# Exploring an antibody interface with a MarR family regulator

The target is a bacterial MarR family transcriptional regulator: MAVGLQPSRLLAAHLQMERQEGLTLFKLTADAQARLEDLLVRLKGVGLTSEEQAELDAMAELDRIFTYINAQLALAQGQASGP

The starting antibody Fv is: VH: QVQLVESGGVVVQPGGSLRLSCAASGFNFGDYEMHWVRQAPGKGLEWVSLISGSGSTTHYSDSVKGRFTISRDNSKNSLYLQMNSLRTEDTALYYCAKDDFFFQGGYYFDAWGQGTLVTVSS VL: QSVLTQPPSASGTPGQRVTISCSGSSASIEYNDVNWYQHLPGTAPKLLIYSNNKRPSGVPDRFSGSKSGTSASLAISGLQSEDEADYYCAAVDSSGLTVFGGGTKLTVL

Predicted structure:
């Protein structure tokens, strides 16, 4: 059974929050971003091992999760201003 | 040279089932996320589903969730779409598409197939 | 809600500049990259612009993209008859998944 990347492990190593123009946004850490870039270089070159592919899959899913959360935060801030 | 070739589109009745295939070549298929995108007659493009390179993660549009299942067989460089409980609004040209990863909260489709036509009619 | 809105049609004469708009939201266009696809009837769709304003190899520099706030724009300068096609913008929406604009049919007069 492949041990899938669990959300709790991903968050501890890969998540930061950054304030941008009064909004807190969820982003990959600098280390996670550098690792992702390295994986993409390998992808375009020699290809990925199965472990590296699972890592890239997990990072892509994290990016989707952060996009969702950041969108909900932006919507909540807009609605909080009311009429 | 990246090539994607869809097959399996036929005429089918409402409530029926159909499986589409997409044969991939010219890239390390198992390394890339793959997508299905459809276009109903006279309509625009509609994203349908994605599957991660390893196959461990899938996502679906609300219009097909619970009825369609995306899968892949990396040993055969093949992508599949199992379509159940088909409706007339599922009539469309179905495209297989490859994404190219990026860092900024989105992705783009850098290769597409020619499409396979599914017609759902009584 | 996270619908990308394009004009249904546009037109121009050869040699002119045409722009196609794509309106969205903070959750789609403002915070996420916009991509553009060209679709010639009877062929596969083709990536035209990615990451708001970048061109893949093989796409002429008369195609350009831009983004401001919740709106994106595709510009085609030096319009040619082979540019007659459907054009789609795309971005991720508030679900983190791709949504396409409704498409713009460009006619070259």
């Amino acid at each position: 059974m492949a041990v899938g990347l669990q959300p709790s492990r991903l968050l501890a190593a890969h998540l930061q929050m950054e304030r941008q123009e009064g909004l807190t946004l969820f982003k990959l850490t600098a280390d996670a971003q550098a690792r992702l870039e390295d994986l993409l270089v390998r992808l375009k070159g020699v290809g990925l091992t199965s472990e590296e592919q699972a890592e890239l899959d997990a990072m892509a899913e994290l990016d989707r999760i952060f996009t969702y959360i950041n969108a909900q935060l932006a919507l909540a801030q807009g609605q909080a201003s009311g009429p | 040279q990246v090539q994607l070739v869809e097959s399996g589109g036929v005429v089918v009745q409402p409530g029926g089932s159909l499986r589409l295939s997409c044969a991939a070549s010219g890239f390390n298929f198992g390394d890339y996320e793959m997508h299905w995108v459809r276009q109903a007659p006279g309509k625009g493009l509609e994203w349908v589903s994605l599957i991660s390179g390893s196959g461990s993660t899938t996502h679906y549009s609300d219009s097909v969730k619970g009825r369609f299942t995306i899968s892949r067989d990396n040993s055969k460089n093949s992508l599949y779409l199992q379509m159940n409980s088909l409706r007339t609004e599922d009539t469309a040209l179905y495209y297989c598409a490859k994404d190219d990863f990026f860092f900024q909260g989105g992705y783009y489709f850098d290769a597409w197939g020619q499409g396979t036509l599914v017609t759902v009619s009584s | 809600q996270s619908v990308l809105t394009q004009p249904p049609s546009a037109s121009g004469t050869p040699g002119q500049r045409v722009t196609i708009s794509c309106s969205g939201s903070s959750a789609s266009i403002e915070y996420n990259d916009v991509n553009w696809y060209q679709h010639l009837p009877g062929t596969a769709p083709k990536l035209l612009i990615y990451s708001n304003n970048k061109r893949p190899s093989g796409v002429p520099d008369r195609f350009s993209g831009s983004k401001s706030g919740t709106s994106a724009s595709l510009a085609i300068s030096g319009l040619q008859s082979e540019d007659e096609a459907d054009y789609y913008c795309a971005a991720v929406d508030s679900s983190g998944l791709t949504v396409f604009g409704g498409g713009t049919k460009l006619t070259v007069l």

The site is largely helical, mixing hydrophobic target residues such as L36, L40 and L43 with charged ones such as D57, E61 and R64. Nearby strands contribute L23 and L25. Numbering is sequential along each chain, without an antibody numbering scheme.

All structures and binding outcomes here are computed, not measured. Each mutant is built on and compared with the incumbent, the best design so far.

## Heavy-chain S54Y

In CDR-H2, S54 hydrogen-bonds to target D57 through both backbone and side chain. What happens with tyrosine?

Prediction: The substitution is expected to enhance affinity greatly and is carried forward. Y54 keeps the backbone bond and rests against target S50, Q53 and A54, while heavy-chain G55 and S56 gain bonds to D57. Broader packing and a better-seated loop probably both contribute.

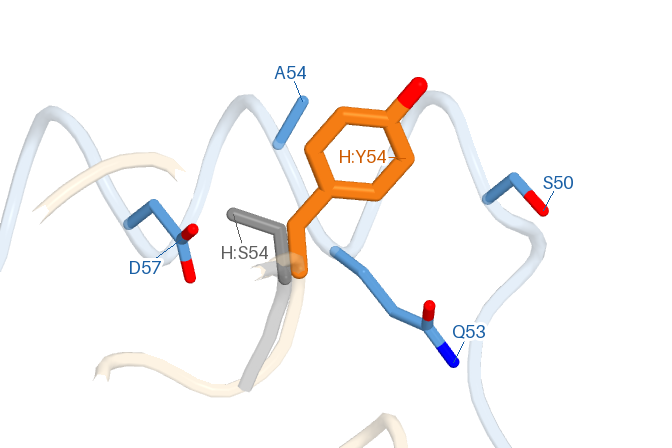
Heavy-chain S54Y, with the old side chain gray, the new one orange, and target S50, Q53, A54 and D57 blue. These views use one predicted model apiece and draw its polar contacts as dashes; a bond that most other predictions lack is treated as absent in the text.

## Heavy-chain D31S + G53Y + light-chain E30R

Heavy-chain D31 contacts target L43, L48 and Q53, and G53 bonds through its backbone to target D57. Light-chain E30 has no steady partner. How do serine, tyrosine and arginine fare?

Prediction: This mutant is predicted to improve binding and becomes the incumbent. In a shifted pose, S31 meets target L43 and K44, Y53 covers target L40 and L56, and R30 forms a salt bridge with target E21. Hydrophobic burial and charge pairing may help, though neither is isolated.

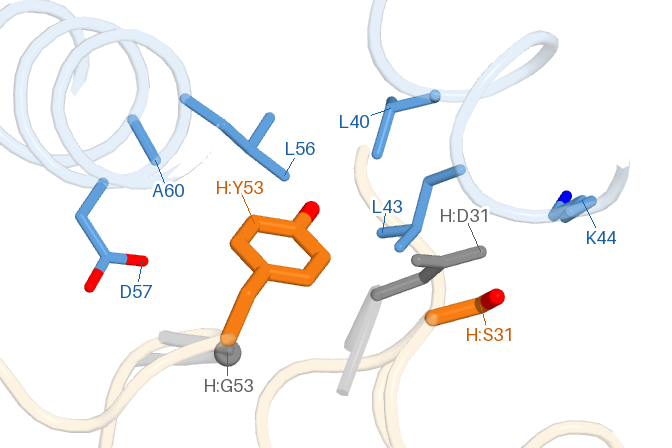
Heavy-chain D31S + G53Y near target L40, L43, K44 and L56, with the old binder overlaid on the new pose.

## Heavy-chain Y54T + G105H + light-chain Y31S

Heavy-chain Y54 contacts target L43, Q53 and D57, and the G105 backbone bonds to target D63 and T67. Light-chain Y31 spans target Q20, E21, L23, L25 and A74. What follows from replacing all three?

Prediction: The combination is predicted to be very damaging. T54 still bonds to target D57, but H105 disengages and S31 only grazes its patch. Lost packing and backbone bonds are plausible causes.

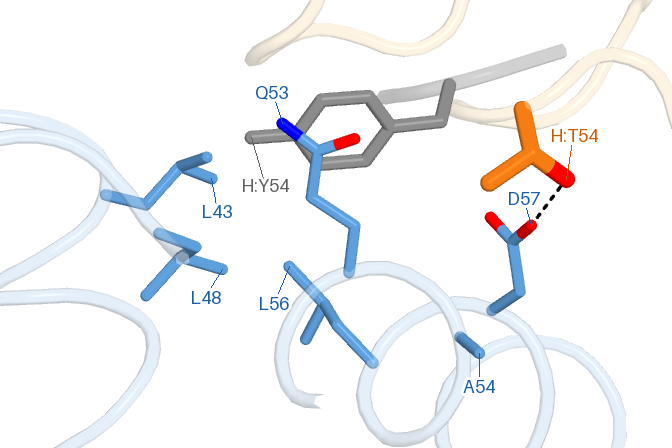
Heavy-chain Y54T beside target L43, Q53 and D57.

## Heavy-chain S31F

S31, in CDR-H1, lies against target L43 and K44. Does a ring change things?

Prediction: Phenylalanine is predicted to be tolerated, without gain, so the incumbent stays. It touches the same residues, suggesting that extra bulk adds little here.

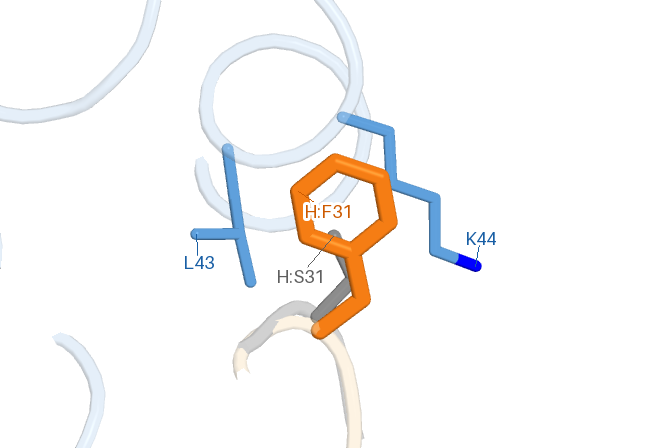
Heavy-chain S31F with target L43 and K44.

## Heavy-chain S56M

S56 bonds to target D57 through its backbone and hydroxyl. How does methionine compare?

Prediction: Expected affinity is about the same, and serine stays. M56 keeps the backbone bond and reaches target Q53 and A54, perhaps offsetting the missing hydroxyl.

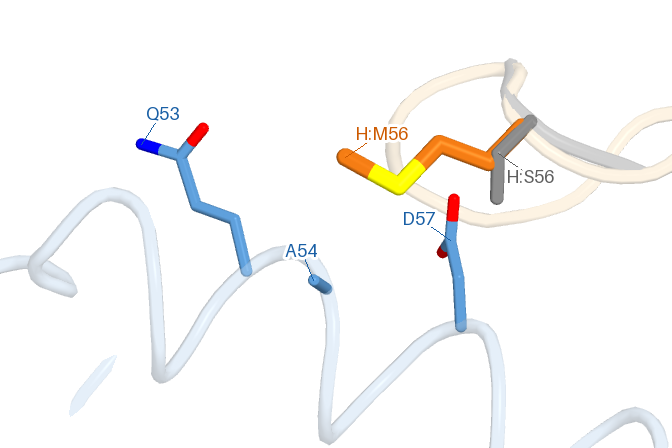
Heavy-chain S56M near target Q53, A54 and D57.

## Heavy-chain L50M

L50, in CDR-H2, leans on target R64. What does a more flexible side chain do?

Prediction: By the model, the mutant is about as likely to bind, and it is not adopted. M50 also meets R64, so either hydrophobic residue seems adequate.

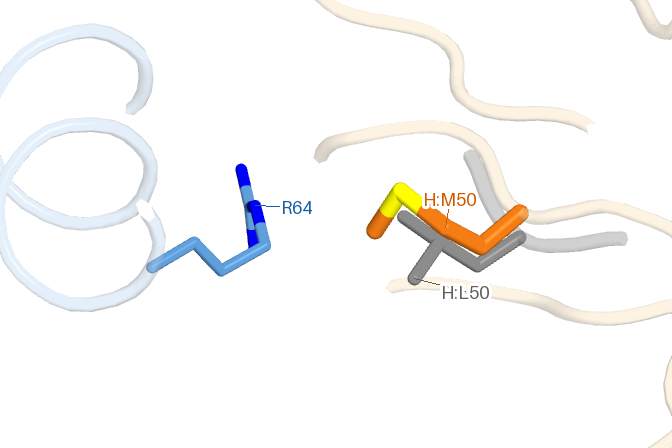
Heavy-chain L50M beside target R64.

## Heavy-chain Y53L + F103R

Y53 covers target L40 and L56, while F103 in CDR-H3 sits among target L28, Q33, L36 and E37. What do leucine and arginine bring?

Prediction: The pair is predicted to destabilize the complex severely. L53 no longer reaches target L40, and R103 finds no lasting partner. Both patches may prefer an aromatic ring.

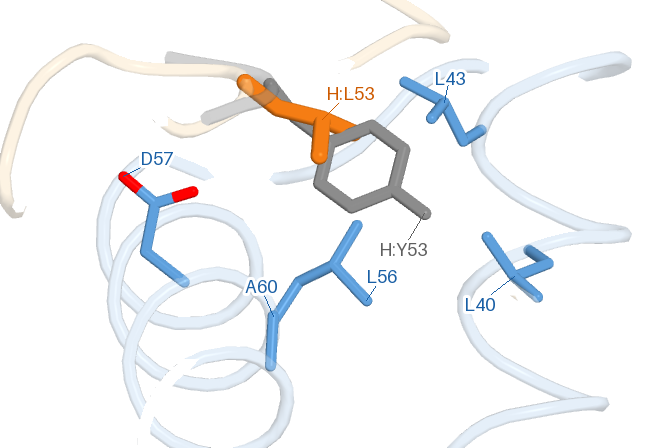
Heavy-chain Y53L with target L40, L56 and D57.

## Light-chain Y31N + V92L + G96F

Y31 covers the patch around target L23. In CDR-L3, V92 contacts target T67, and G96 grazes T67 and Y68. What comes of redistributing bulk?

Prediction: Binding is much less likely, by the model. N31 trades the patch for a bond to the target N70 backbone, and L92 loosens from T67. F96 gains target R64, T67 and Y68, but heavy-chain Q104 and G105 lose hydrogen bonds. The losses apparently outweigh the new packing.

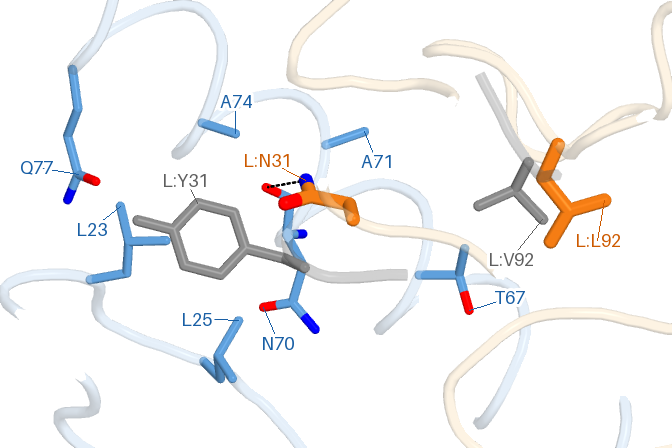
Light-chain Y31N + V92L near target L23, T67, N70 and A74.

## Heavy-chain Y108R + light-chain Y31F

Heavy-chain Y108, in CDR-H3, makes no steady target contact. Light-chain Y31 supplements its packing with a bond to the target E21 backbone. What if both tyrosines change?

Prediction: The pair is predicted to be advantageous and joins the incumbent. F31 loses that bond but keeps the packing. R108 stays off the target, yet heavy-chain Q104 gains a bond to target N70 and Y107 meets target R64, suggesting an indirect adjustment of CDR-H3.

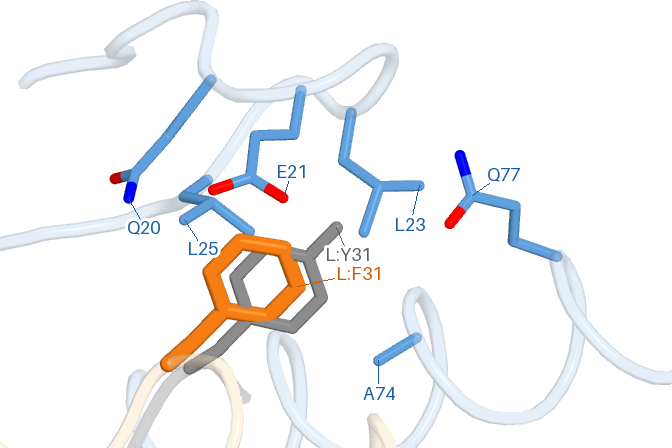
Light-chain Y31F among target Q20, E21, L23, L25 and A74.

## Heavy-chain Y32F + light-chain G96Y

Heavy-chain Y32 brushes target K44, and light-chain G96 skims target T67, Y68 and A71. How do these peripheral positions respond?

Prediction: The mutant is expected to reduce affinity sharply. F32 has no steady contact, while Y96 presses against target R64, T67 and Y68. Heavy-chain F103 loses target D63 and Q104 loses target N70, so the added bulk may disturb CDR-H3.

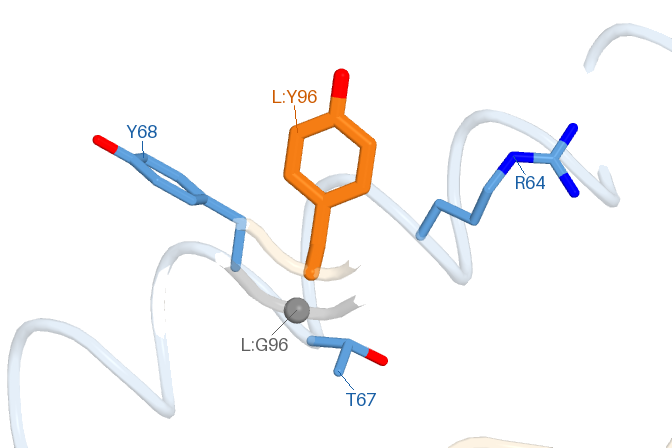
Light-chain G96Y beside target R64, T67 and Y68.

## Heavy-chain Y54G + light-chain G96L

Heavy-chain Y54 now rests on target L48, Q53 and D57, and light-chain G96 lies near target T67. What if one shrinks while the other grows?

Prediction: Together they are predicted to impair binding greatly. G54 retains only its backbone bond to target D57, L96 makes no lasting contact, and heavy-chain Q104 again loses target N70. Either substitution could be responsible.

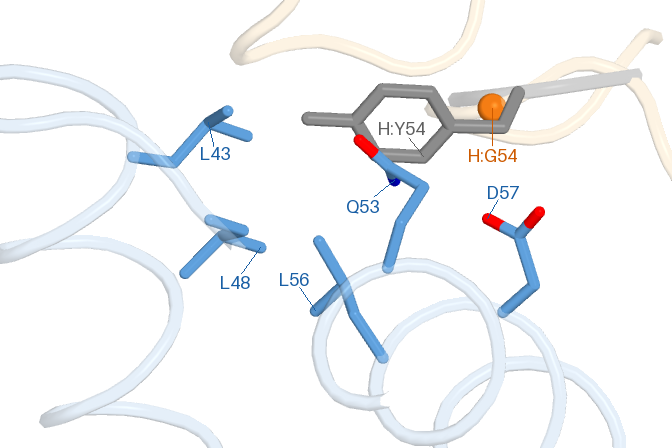
Heavy-chain Y54G near target L48, Q53 and D57.

## Heavy-chain S31D

S31 still touches target L43 and K44. Does restoring the original aspartate matter?

Prediction: The reversal is predicted to be neutral, and serine remains. D31 touches the same pair without a salt bridge to K44. The earlier gain involving D31S therefore probably owes more to its companion substitutions.

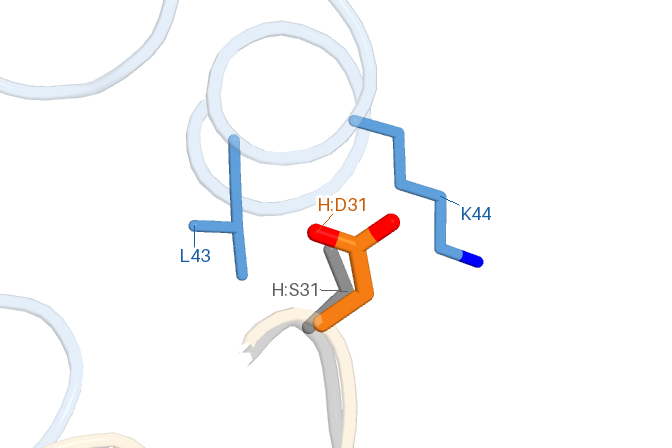
Heavy-chain S31D with target L43 and K44.

## Heavy-chain Y53R

Y53 lies on target L40 and L56, its backbone bonded to the acidic D57. What does a positive charge do here?

Prediction: Arginine is predicted to destabilize the complex greatly. It forms a salt bridge with target D57, but the leucine contacts vanish, the pose shifts and heavy-chain S52 loses its D57 bond. A charge pair seems a poor exchange for the ring's packing.

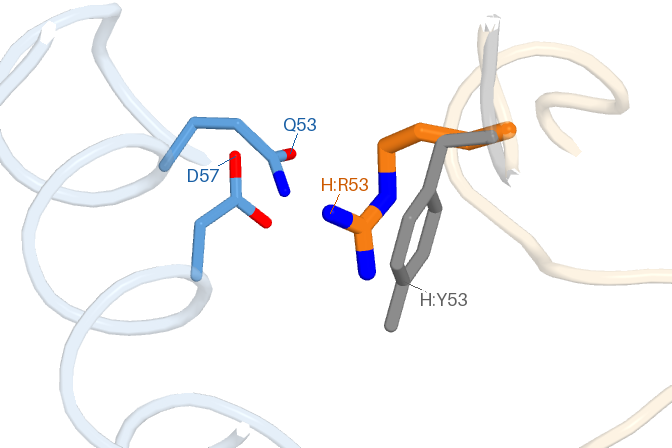
Heavy-chain Y53R near target Q53 and D57, with the old binder overlaid on the new pose.

## Heavy-chain S56D + light-chain F31P

Heavy-chain S56 bonds to target D57, and light-chain F31 covers the patch around target L23 and L25. How do aspartate and proline fare?

Prediction: Expected affinity falls steeply. The pose moves, D56 disengages, and P31 contacts only target N70 and A74. Repulsion from target D57 and loss of the aromatic ring could both contribute.

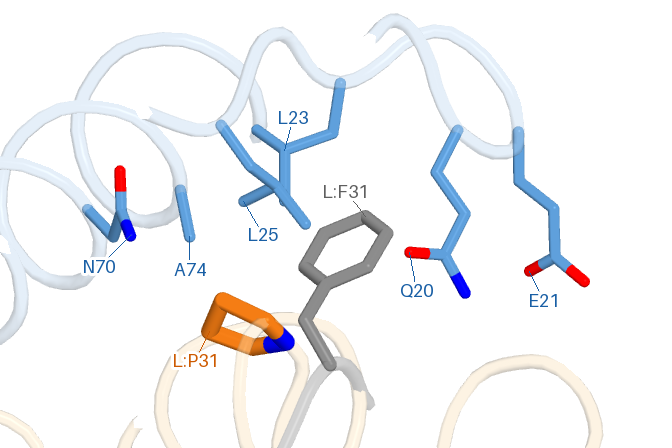
Light-chain F31P among target L23, L25, N70 and A74.

## Heavy-chain Y53S + T57K + Q104T

Y53 covers target L40 and L56, T57 touches target E61, and Q104 engages target K27, D63 and N70. What results from this polar trio?

Prediction: The mutant is less likely to bind, by the model. S53 bonds to target Q53 and D57, K57 meets target E61 without a salt bridge, and T104 loses contact. The new bonds probably fall short of replacing what is lost.

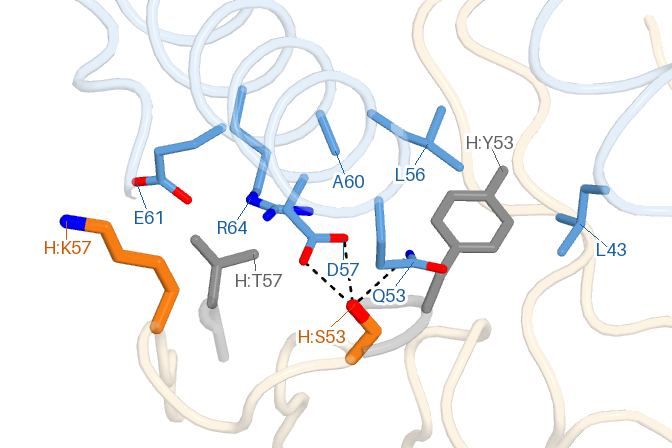
Heavy-chain Y53S + T57K near target Q53, D57 and E61.

## Light-chain F31Y

F31 spans target Q20, E21, L23, L25 and A74. What does returning the hydroxyl do?

Prediction: Predicted binding is essentially unchanged, and phenylalanine stays. Y31 bonds to target Q77 and the E21 backbone, while light-chain R30 loses its Q77 bond. The rings appear interchangeable, pointing to heavy-chain Y108R as the likelier source of the earlier paired gain.

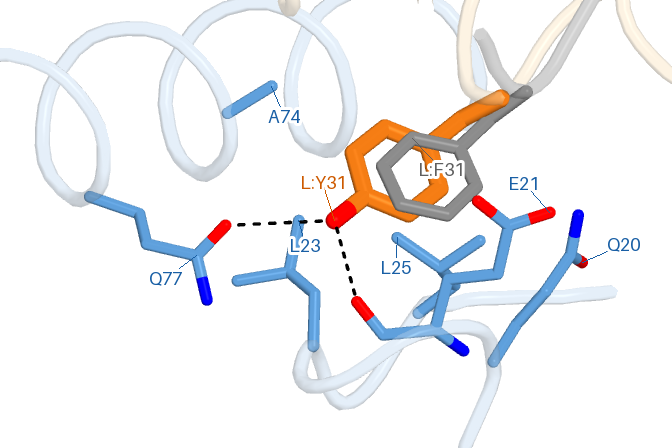
Light-chain F31Y with target E21, L23, L25 and Q77.

## Heavy-chain S31Y + Y53G + F103G

S31 touches target L43 and K44, Y53 covers target L40 and L56, and F103 occupies the patch around target L28 and L36. What happens when one ring is added and two are removed?

Prediction: The exchange is predicted to be highly damaging. Y31 engages target L43, G47, L48 and Q53, but both glycines scarcely reach the target. Where a ring sits appears to matter.

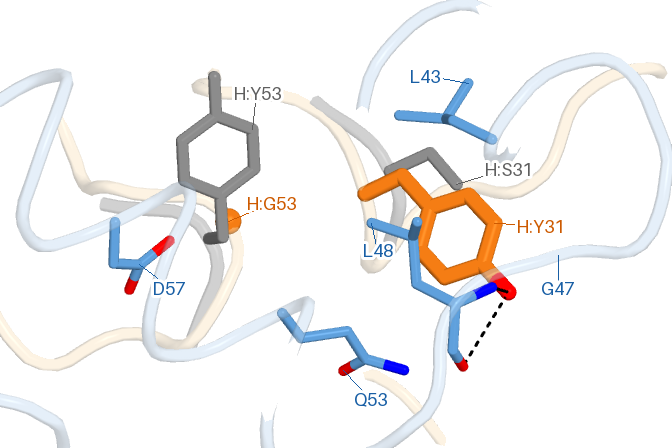
Heavy-chain S31Y + Y53G near target L43, L48, Q53 and D57, with the old binder overlaid on the new pose.

## What this target wants

The best design combines heavy-chain D31S + G53Y + S54Y + Y108R with light-chain E30R + Y31F, and is predicted to bind far better than the start.

Its sequence is: VH: QVQLVESGGVVVQPGGSLRLSCAASGFNFGSYEMHWVRQAPGKGLEWVSLISYYGSTTHYSDSVKGRFTISRDNSKNSLYLQMNSLRTEDTALYYCAKDDFFFQGGYRFDAWGQGTLVTVSS VL: QSVLTQPPSASGTPGQRVTISCSGSSASIRFNDVNWYQHLPGTAPKLLIYSNNKRPSGVPDRFSGSKSGTSASLAISGLQSEDEADYYCAAVDSSGLTVFGGGTKLTVL

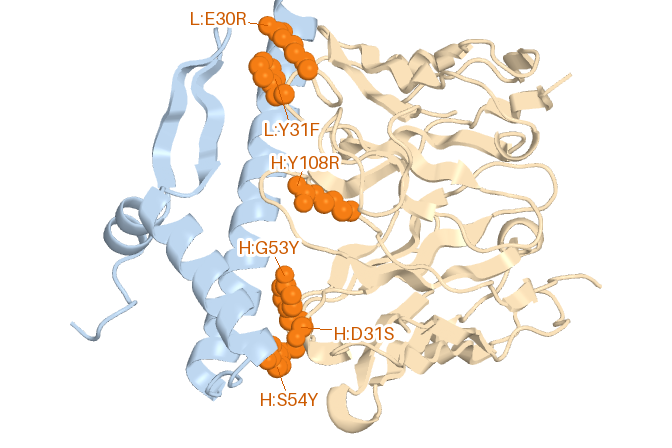
The final complex, with the target pale blue, the binder pale orange and side chains that differ from the start as orange spheres.

The predictions favor a CDR-H2 loop that surrounds target D57 with hydrogen bonds, with heavy-chain Y53 covering target L40 and L56 and heavy-chain Y54 against target L48 and Q53. They also favor heavy-chain F103 by target L28 and L36, and phenylalanine or tyrosine at light-chain 31 over target L23 and L25.

Polar contacts complete the modeled interface: heavy-chain E33 with target R64, heavy-chain Q104 with target D63 and N70, and light-chain R30 with target E21. Heavy-chain R108 may help indirectly. Heavy-chain 31 accepts varied side chains, and heavy-chain 50 and 56 tolerate methionine.

The clearest thing to avoid, by the model, is arginine at heavy-chain 53. Removing the key rings, enlarging light-chain G96 or heavy-chain G105, and placing an acid at heavy-chain 56 also look unfavorable, although that evidence comes from combined substitutions.